# Variants of a minibinder against a haloacid dehalogenase

The target is a haloacid dehalogenase from Desulfobacterales.

Target sequence: MIDPAVLAFDIDGVIADTMHLFLDILADHYDVHTVRYEDITCYQLDQCLDLDEETLEGAIARILEGRYRAELKPYPGSGEVLRRIAETTGRVLMVTARPDPGPIADWMDRLLDGQHHRAQIVATGSFEAKTDVLLQNGVRWFVEDRLDTCHLLKAAGITPVVFSQPWNRESHDYVQVASWPELERRIDYP

Starting binder sequence: MIDELKKRYEELKASGEGIEELKELRDRLRRILRSADDKDPDEYIEYDAAQYVGWFTFVEIRRLEQ

Predicted starting complex, target first:
């Protein structure tokens, strides 16, 4: 059972369904309709998707800038669980490698309506700073979609929880959850 | 090497200028990404860091060009 007071979350691929947004951006702005969600089998997108650099970089830039027409959607159940953690423990911590928290912070405020004042988002701009921030905040458990980051977390003494995605199908020994309802069953609310 | 490029990105971003230097950094990171063998474990970690810094550099260039 996971103590929510020492639990923190990545945003993209865990709370925010960023890769469906990525596909919508490809369609809306680049007229690319051939990529399916299940085709995204690695985190290094240029290695699993047949896209030119300008299209790939442009779509990622639009996500990071918040410049898209499509809706960024949360994974089902995420808002409810995050709000409950904030209510019962007094805060909920999100740590992201995004360089600018602005666009995702506005989105998160809407998702956590009623509890947004207890949400803390740290945008590190680097994966090394992510582990340091987590340790400084006393985090013991981190929900992450990217296995390479999970390996780094484990080496730093933070227990990863893998949020199942097509890009993390490799075998591993970490706790893995397929949904927010499944994640919530592992949380030991006070 | 990637640590040095990441530090360079952070310096250029903090200055709020240096768009030509950012473009040079972007081109360097693109070459690293094209040439890296992701099947070599030592190169894989640096490849991953180069991808993030490359995306961040590209976004900063777009911001300065607006």
């Amino acid at each position: 059972m996971i103590d929510p007071a020492v639990l923190a979350f990545d945003i993209d691929g865990v709370i925010a369904d960023t890769m469906h947004l990525f596909l919508d951006i490809l369609a809306d702005h680049y007229d690319v309709h051939t990529v399916r969600y299940e085709d995204i089998t690695c985190y290094q997108l240029d290695q699993c998707l047949d896209l030119d650099e300008e299209t790939l970089e442009g779509a990622i830039a639009r996500i990071l800038e918040g410049r898209y027409r499509a809706e960024l959607k949360p994974y089902p159940g995420s808002g409810e669980v995050l709000r409950r953690i904030a209510e019962t423990t007094g805060r909920v911590l999100m740590v992201t490698a995004r360089p600018d928290p602005g666009p995702i912070a506005d989105w998160m405020d809407r998702l956590l309506d009623g509890q947004h004042h207890r949400a803390q988002i740290v945008a590190t701009g680097s994966f090394e700073a992510k582990t340091d921030v987590l340790l400084q905040n006393g985090v013991r458990w981190f929900v992450e979609d990217r296995l390479d980051t999970c390996h780094l977390l484990k080496a730093a003494g933070i227990t990863p929880v893998v949020f199942s995605q097509p890009w993390n199908r490799e075998s591993h020994d970490y706790v893995q959850v397929a949904s927010w309802p499944e994640l919530e069953r592992r949380i030991d609310y006070p | 090497m990637i640590d040095e490029l990441k530090k360079r990105y952070e310096e250029l971003k903090a200055s709020g200028e240096g768009i030509e230097e950012l473009k040079e950094l972007r081109d360097r990171l693109r070459r690293i990404l094209r040439s890296a063998d992701d099947k070599d474990p030592d190169e894989y970690i640096e490849y991953d860091a180069a991808q993030y810094v490359g995306w961040f550099t590209f976004v900063e260039i777009r911001r300065l060009e607006q």

All structures here are computed, and every statement about binding is a prediction drawn from a modeled interface, not a measurement.

Round 1. The swap F58Y, in the binder's third helix, lowers predicted affinity relative to the starting design. F58 rests against target E57 and A61, whereas the tyrosine variant cannot be placed on the target with confidence. The added hydroxyl may be hard to accommodate against this target helix, but there are no reliable contacts to confirm that. The starting design remains the parent sequence, the best so far and the basis for the next swap.

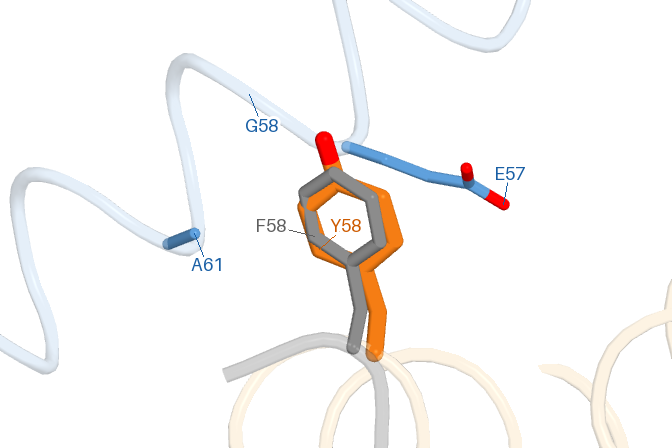
Binder swap F58Y, with the old side chain in gray, the new one in orange, and target E57, G58 and A61 in blue. In every panel, a dashed line is a polar contact in that particular model; the text goes by what most predictions agree on, which may be fewer bonds.

Round 2. With Q51I, also in the third helix, predicted affinity is lower than for the parent sequence. The binder's glutamine lies against Q44 in a target loop, and the isoleucine variant yields no dependable model of the complex. A flexible, polar amide plausibly suits this loop better than a branched hydrocarbon does. Q51 stays.

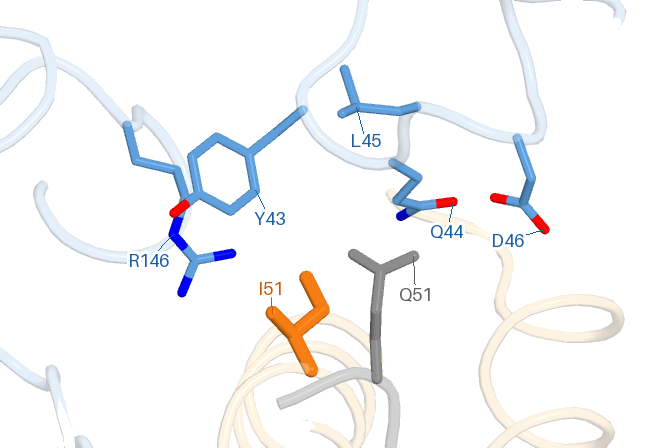
Binder swap Q51I, shown with target Y43, Q44, L45, D46 and R146.

Round 3. D38L, in the loop between the binder's second and third helices, gives higher predicted affinity. The aspartate only grazes target Q47, and the leucine has no consistent partner in this model, so direct contacts do not explain the gain. One possibility is that shedding a negative charge helps near a site rich in acidic residues. L38 enters the parent sequence.

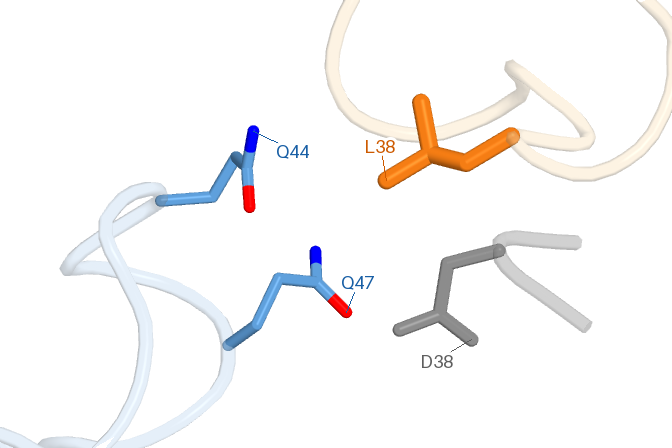
Binder swap D38L, with target Q44 and Q47.

Round 4. F58I in the third helix raises predicted affinity and is carried forward. Phenylalanine touches both E57 and A61 on the target, while isoleucine keeps only E57. Since the gain comes without a new partner, it may reflect a better fit of a compact side chain against the target helix.

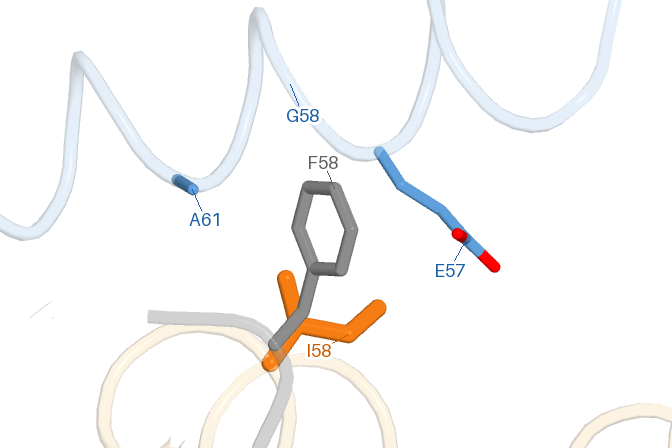
Binder swap F58I beside target E57, G58 and A61.

Round 5. After R62G, near the end of the third helix, predicted affinity is far lower. Binder R62 lies against target A61 and E65 and forms a salt bridge with E65, despite the nearby positive charges of the target's own R62 and R67. Glycine keeps none of these contacts, and binder Y52 also loses target F127. The missing side chain probably accounts for much of the drop, and glycine may loosen the helix as well. The parent sequence is unchanged.

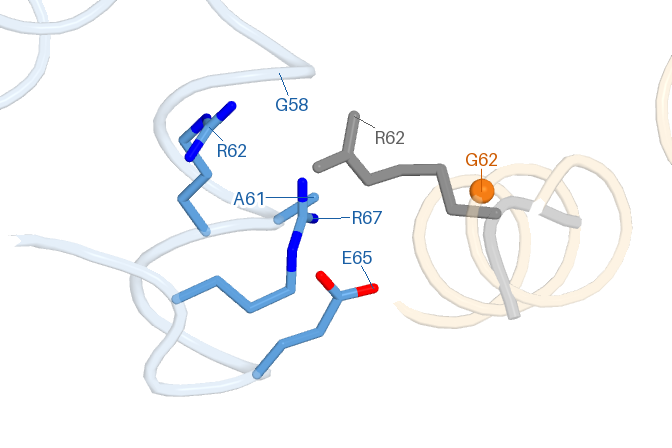
Binder swap R62G, with the target's A61, R62, E65 and R67.

Round 6. The third-helix swap I58M lowers predicted affinity, so I58 is retained. Both side chains contact target E57, and the differences appear elsewhere: binder Y44 gains target T149, while binder Y52 and F56 lose target F127 and G125, respectively. The longer, more flexible methionine may seat the helix less well than isoleucine does.

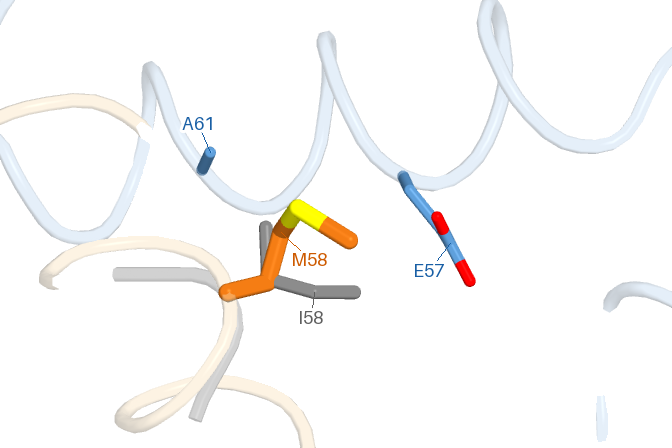
Binder swap I58M next to target E57 and A61.

Round 7. Q51V, in the middle of the third helix, leaves predicted affinity lower than that of the parent sequence. Here the glutamine only brushes target Y43, Q44 and D46, and valine makes no lasting contact. Such light contacts explain little, but the result agrees with Q51I in suggesting that a branched nonpolar residue is a poor match for these polar surroundings. The swap is dropped.

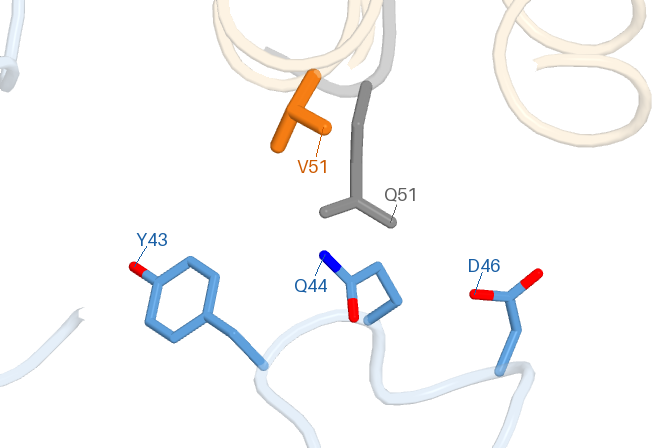
Binder swap Q51V, shown with target Y43, Q44 and D46.

Round 8. Predicted affinity is lower with the binder swap R62F, which is not kept. The ring lies against target A61, R62, E65 and R67 and removes the close approach of like charges, but it cannot form arginine's salt bridge to E65. The neighboring binder R63 pairs with E65 instead, and binder V59 loses target A61. The ring's packing and the substitute bridge may explain why the penalty is smaller than with glycine.

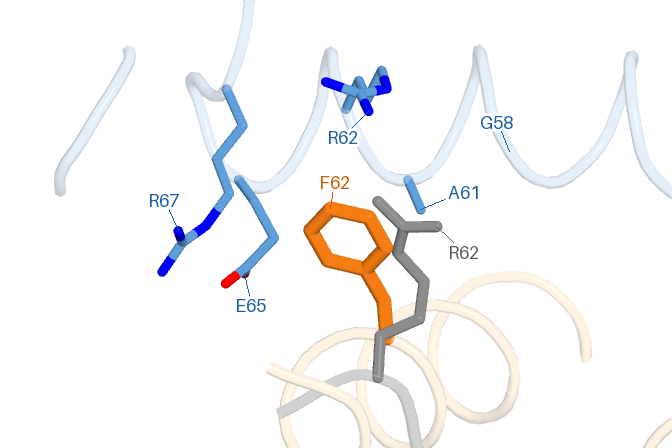
Binder swap R62F among the target's A61, R62, E65 and R67.

Round 9. R30K, in the binder's second helix, leaves predicted affinity about the same. Lysine preserves the salt bridges to target E53 and E57, although arginine's packing against E53 disappears, as does the bridge from binder R34 to E53. Positive charge therefore seems to matter more here than the exact shape of the side chain. The parent sequence keeps R30.

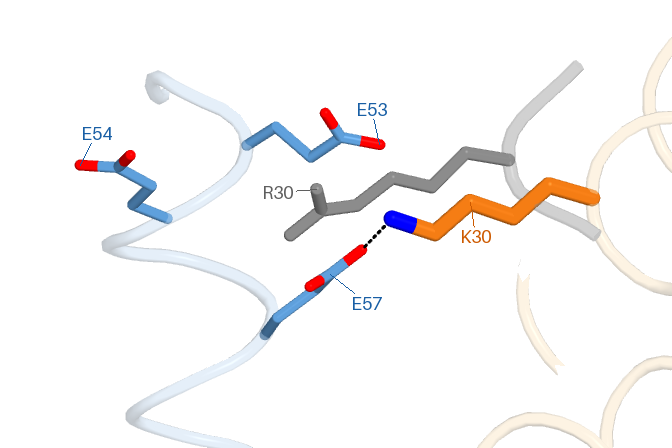
Binder swap R30K, with target E53, E54 and E57.

Round 10. V59A in the third helix makes predicted affinity much lower. Valine sits against target A61, L64 and E65, and with alanine no reliable bound arrangement emerges. The valine's methyl groups probably fill a small nonpolar patch on the target helix that alanine is too short to cover. V59 is retained.

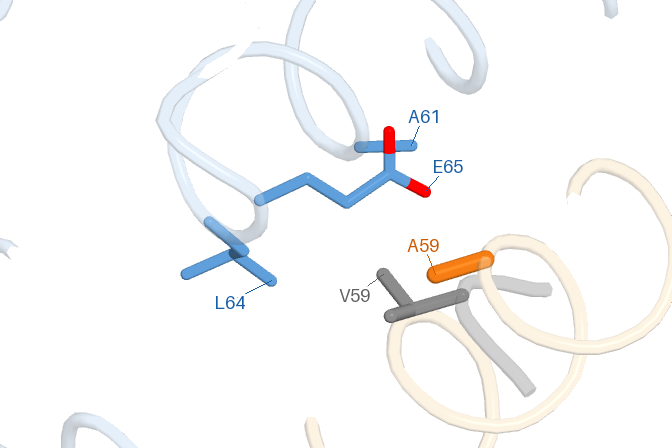
Binder swap V59A beside target A61, L64 and E65.

Round 11. F56A in the third helix makes predicted affinity higher. Phenylalanine contacts the target loop residues P99 and G125, while alanine touches only P99, and the binder shifts on the target. Binder I45 gains target F127, and binder Y52 exchanges F127 for P99 and T124. Binder R30 and V59 give up their packing against target E53 and A61, respectively. Removing the bulky ring appears to let the helix settle more favorably against the target loops. A56 joins the parent sequence.

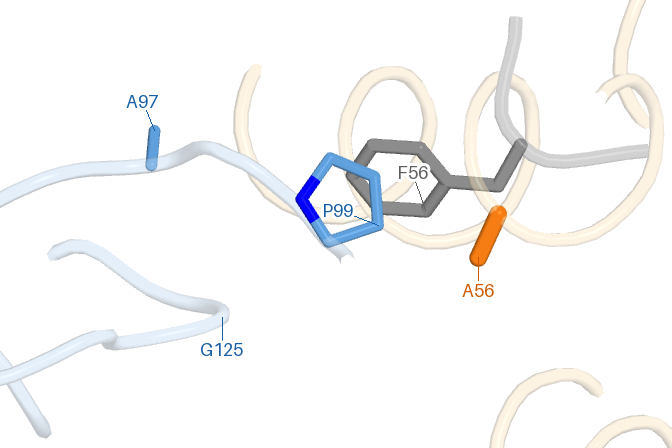
Binder swap F56A, shown with target A97, P99 and G125.

Round 12. With Y47G, early in the third helix, predicted affinity is far lower. The tyrosine leans on target Q44, and glycine has no side chain to take its place. Binder I45 also loses target L152, and binder Y52 leaves P99 and T124. New contacts, including a hydrogen bond from binder Y52 to target Y43, do not compensate. Lost ring packing and a more flexible helix are both likely contributors, and Y47 stays.

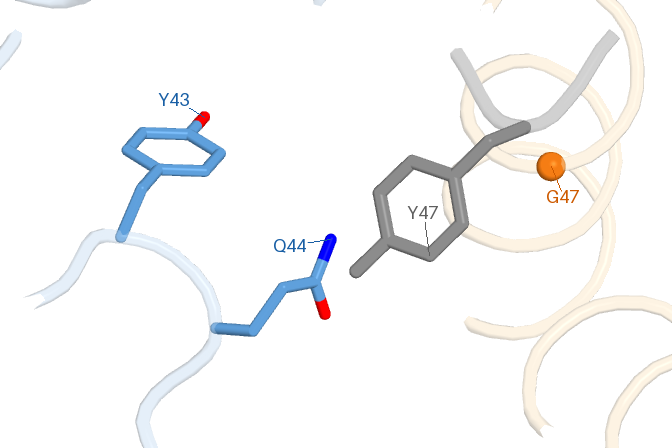
Binder swap Y47G next to target Y43 and Q44.

Round 13. The third-helix swap Q51F results in lower predicted affinity and is set aside. Glutamine makes glancing contact with target Y43 and R146, and phenylalanine, for all its size, only skims Y43. Binder I45 meanwhile loses target F127 and L152. Isoleucine, valine and phenylalanine all fall short of glutamine, which suggests that this position offers little for a hydrophobic group to bury itself against.

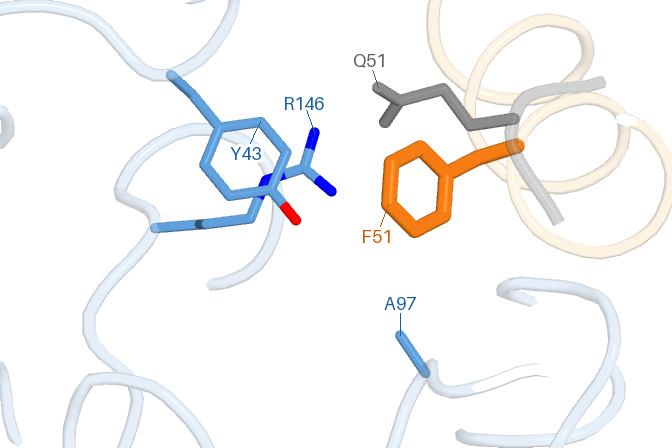
Binder swap Q51F, with target Y43, A97 and R146.

Round 14. Predicted affinity is higher with G54F, midway along the third helix. Glycine has no stable contact, whereas the new ring lies against target E57, presumably along the nonpolar stem of the glutamate. Binder I58 loses its contact with E57, and binder R30 regains its packing against target E53. The benefit may come from covering more surface, from replacing a glycine inside a helix, or from both. F54 passes into the parent sequence.

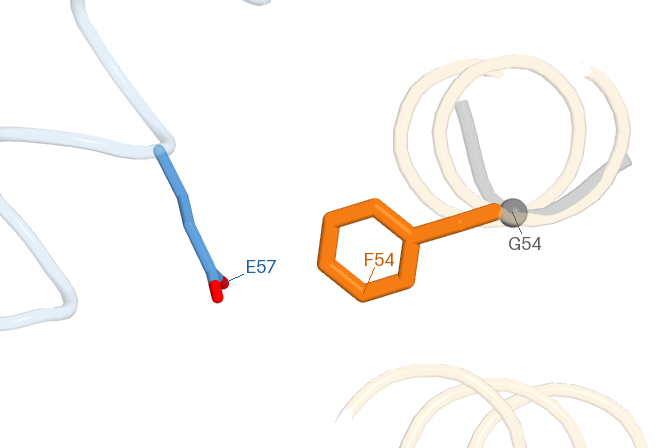
Binder swap G54F beside target E57.

Round 15. The binder swap R62L gives much lower predicted affinity. Arginine's packing and salt bridge with target E65 are gone, and leucine scarcely reaches target A61. Gains elsewhere, among them a hydrogen bond from binder D48 to the backbone of target F127, do not offset this. Taken with glycine and phenylalanine, the result suggests that the position needs to reach E65, preferably with a positive charge. The parent sequence keeps its arginine.

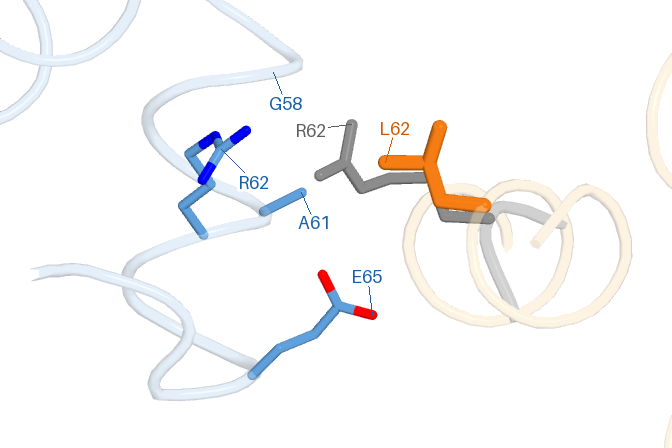
Binder swap R62L, with the target's G58, A61, R62 and E65.

Round 16. Y47H in the third helix lowers predicted affinity and is not adopted. Histidine still rests on target Q44 and adds a hydrogen bond to it. Binder D48 also gains a hydrogen bond to the backbone of target F127, while binder I45 loses target L152. The penalty is milder than with glycine, consistent with a position where the size of the ring counts for more than an extra polar contact.

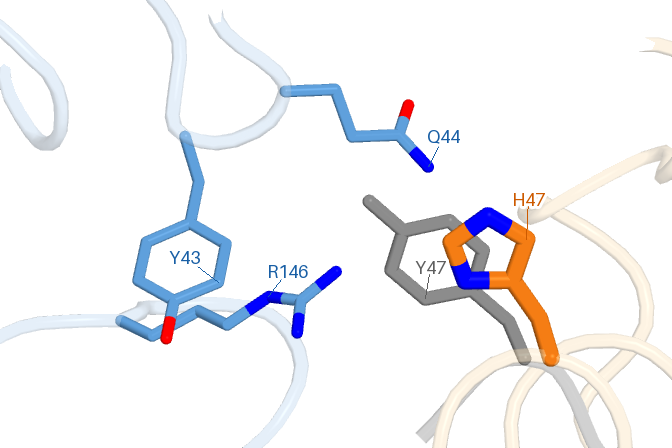
Binder swap Y47H, shown with target Y43, Q44 and R146.

Round 17. With F54K in the third helix, predicted affinity is far lower than for the parent sequence. Lysine replaces the ring's packing against target E57 with a salt bridge. Binder I58 and V59 regain target E57 and A61, but binder Y44 and Y52 lose target T149 and T124. Because E57 already pairs with binder R30, another positive charge may add little while sacrificing nonpolar coverage. F54 stays.

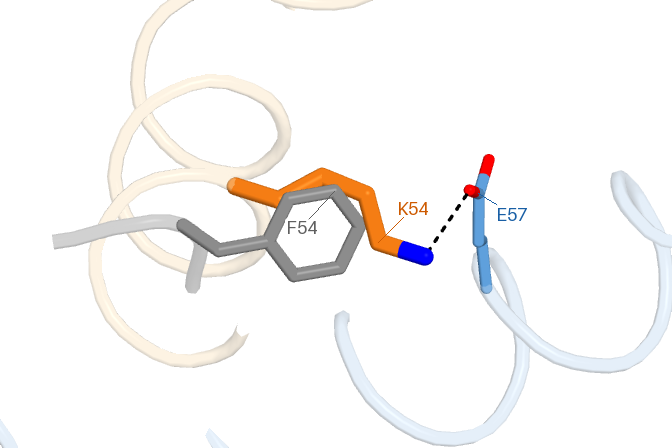
Binder swap F54K next to target E57.

The best design of the series is the parent sequence established in round 14. It carries D38L, G54F, F56A and F58I, and its predicted affinity is far higher than that of the starting design, with a confidently modeled interface.

Final binder sequence: MIDELKKRYEELKASGEGIEELKELRDRLRRILRSADLKDPDEYIEYDAAQYVFWATIVEIRRLEQ

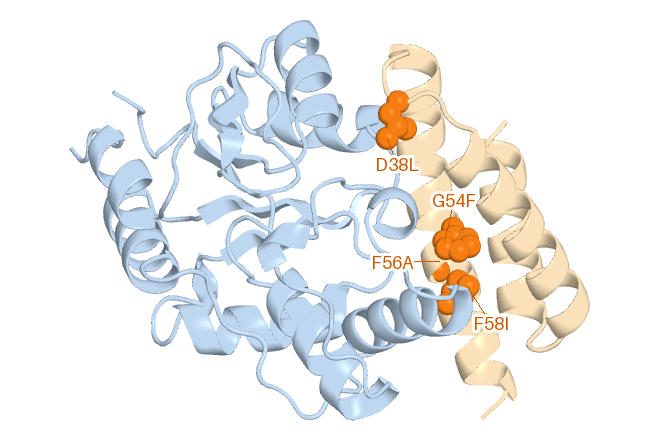
The whole final complex, with the target in pale blue, the binder in pale orange, and the side chains that differ from the start as orange spheres.

Against this target, the predictions favor a binder helix that spans two surfaces. The first is the acidic target helix running through E53 to E65, where binder F54, W55 and V59 together cover target E57, I60, L64 and E65. Positive side chains flank this patch: binder R30 pairs with target E53 and E57, binder R34 with E53, and binder R62 with E65. Lysine serves about as well as arginine at position 30, while arginine is preferred to every alternative tried at 62. Position 58 does best with a compact isoleucine, even though it has no steady target contact in the final model.

The second surface consists of target loops and the helices beside them. Binder Y47 and L38 rest on target Q44, and binder Y52 lies across target A97, P99, T124 and G125, with the small binder A56 against P99. Binder Y44 contacts target D148 and L152 and hydrogen-bonds to T149, binder I45 meets target F127 and L152, and binder D48 forms a salt bridge with target R146. Binder positions 34, 44, 45, 48, 52 and 55 are never varied, so their roles rest on modeled contacts alone.

The predictions disfavor glycine at binder position 47 or 62, alanine at 59, leucine at 62 and lysine at 54 most strongly. They also count against hydrophobic replacements for Q51, histidine at 47, aspartate at 38, methionine at 58, and the aromatic rings tried at 56, 58 and 62. An added salt bridge or hydrogen bond does not by itself raise predicted affinity. What the models favor is a side chain matched to each position: large aromatics at 47 and 54, a small residue at 56, branched nonpolar residues at 58 and 59, and positive charges at 30 and 62 facing the target's glutamates.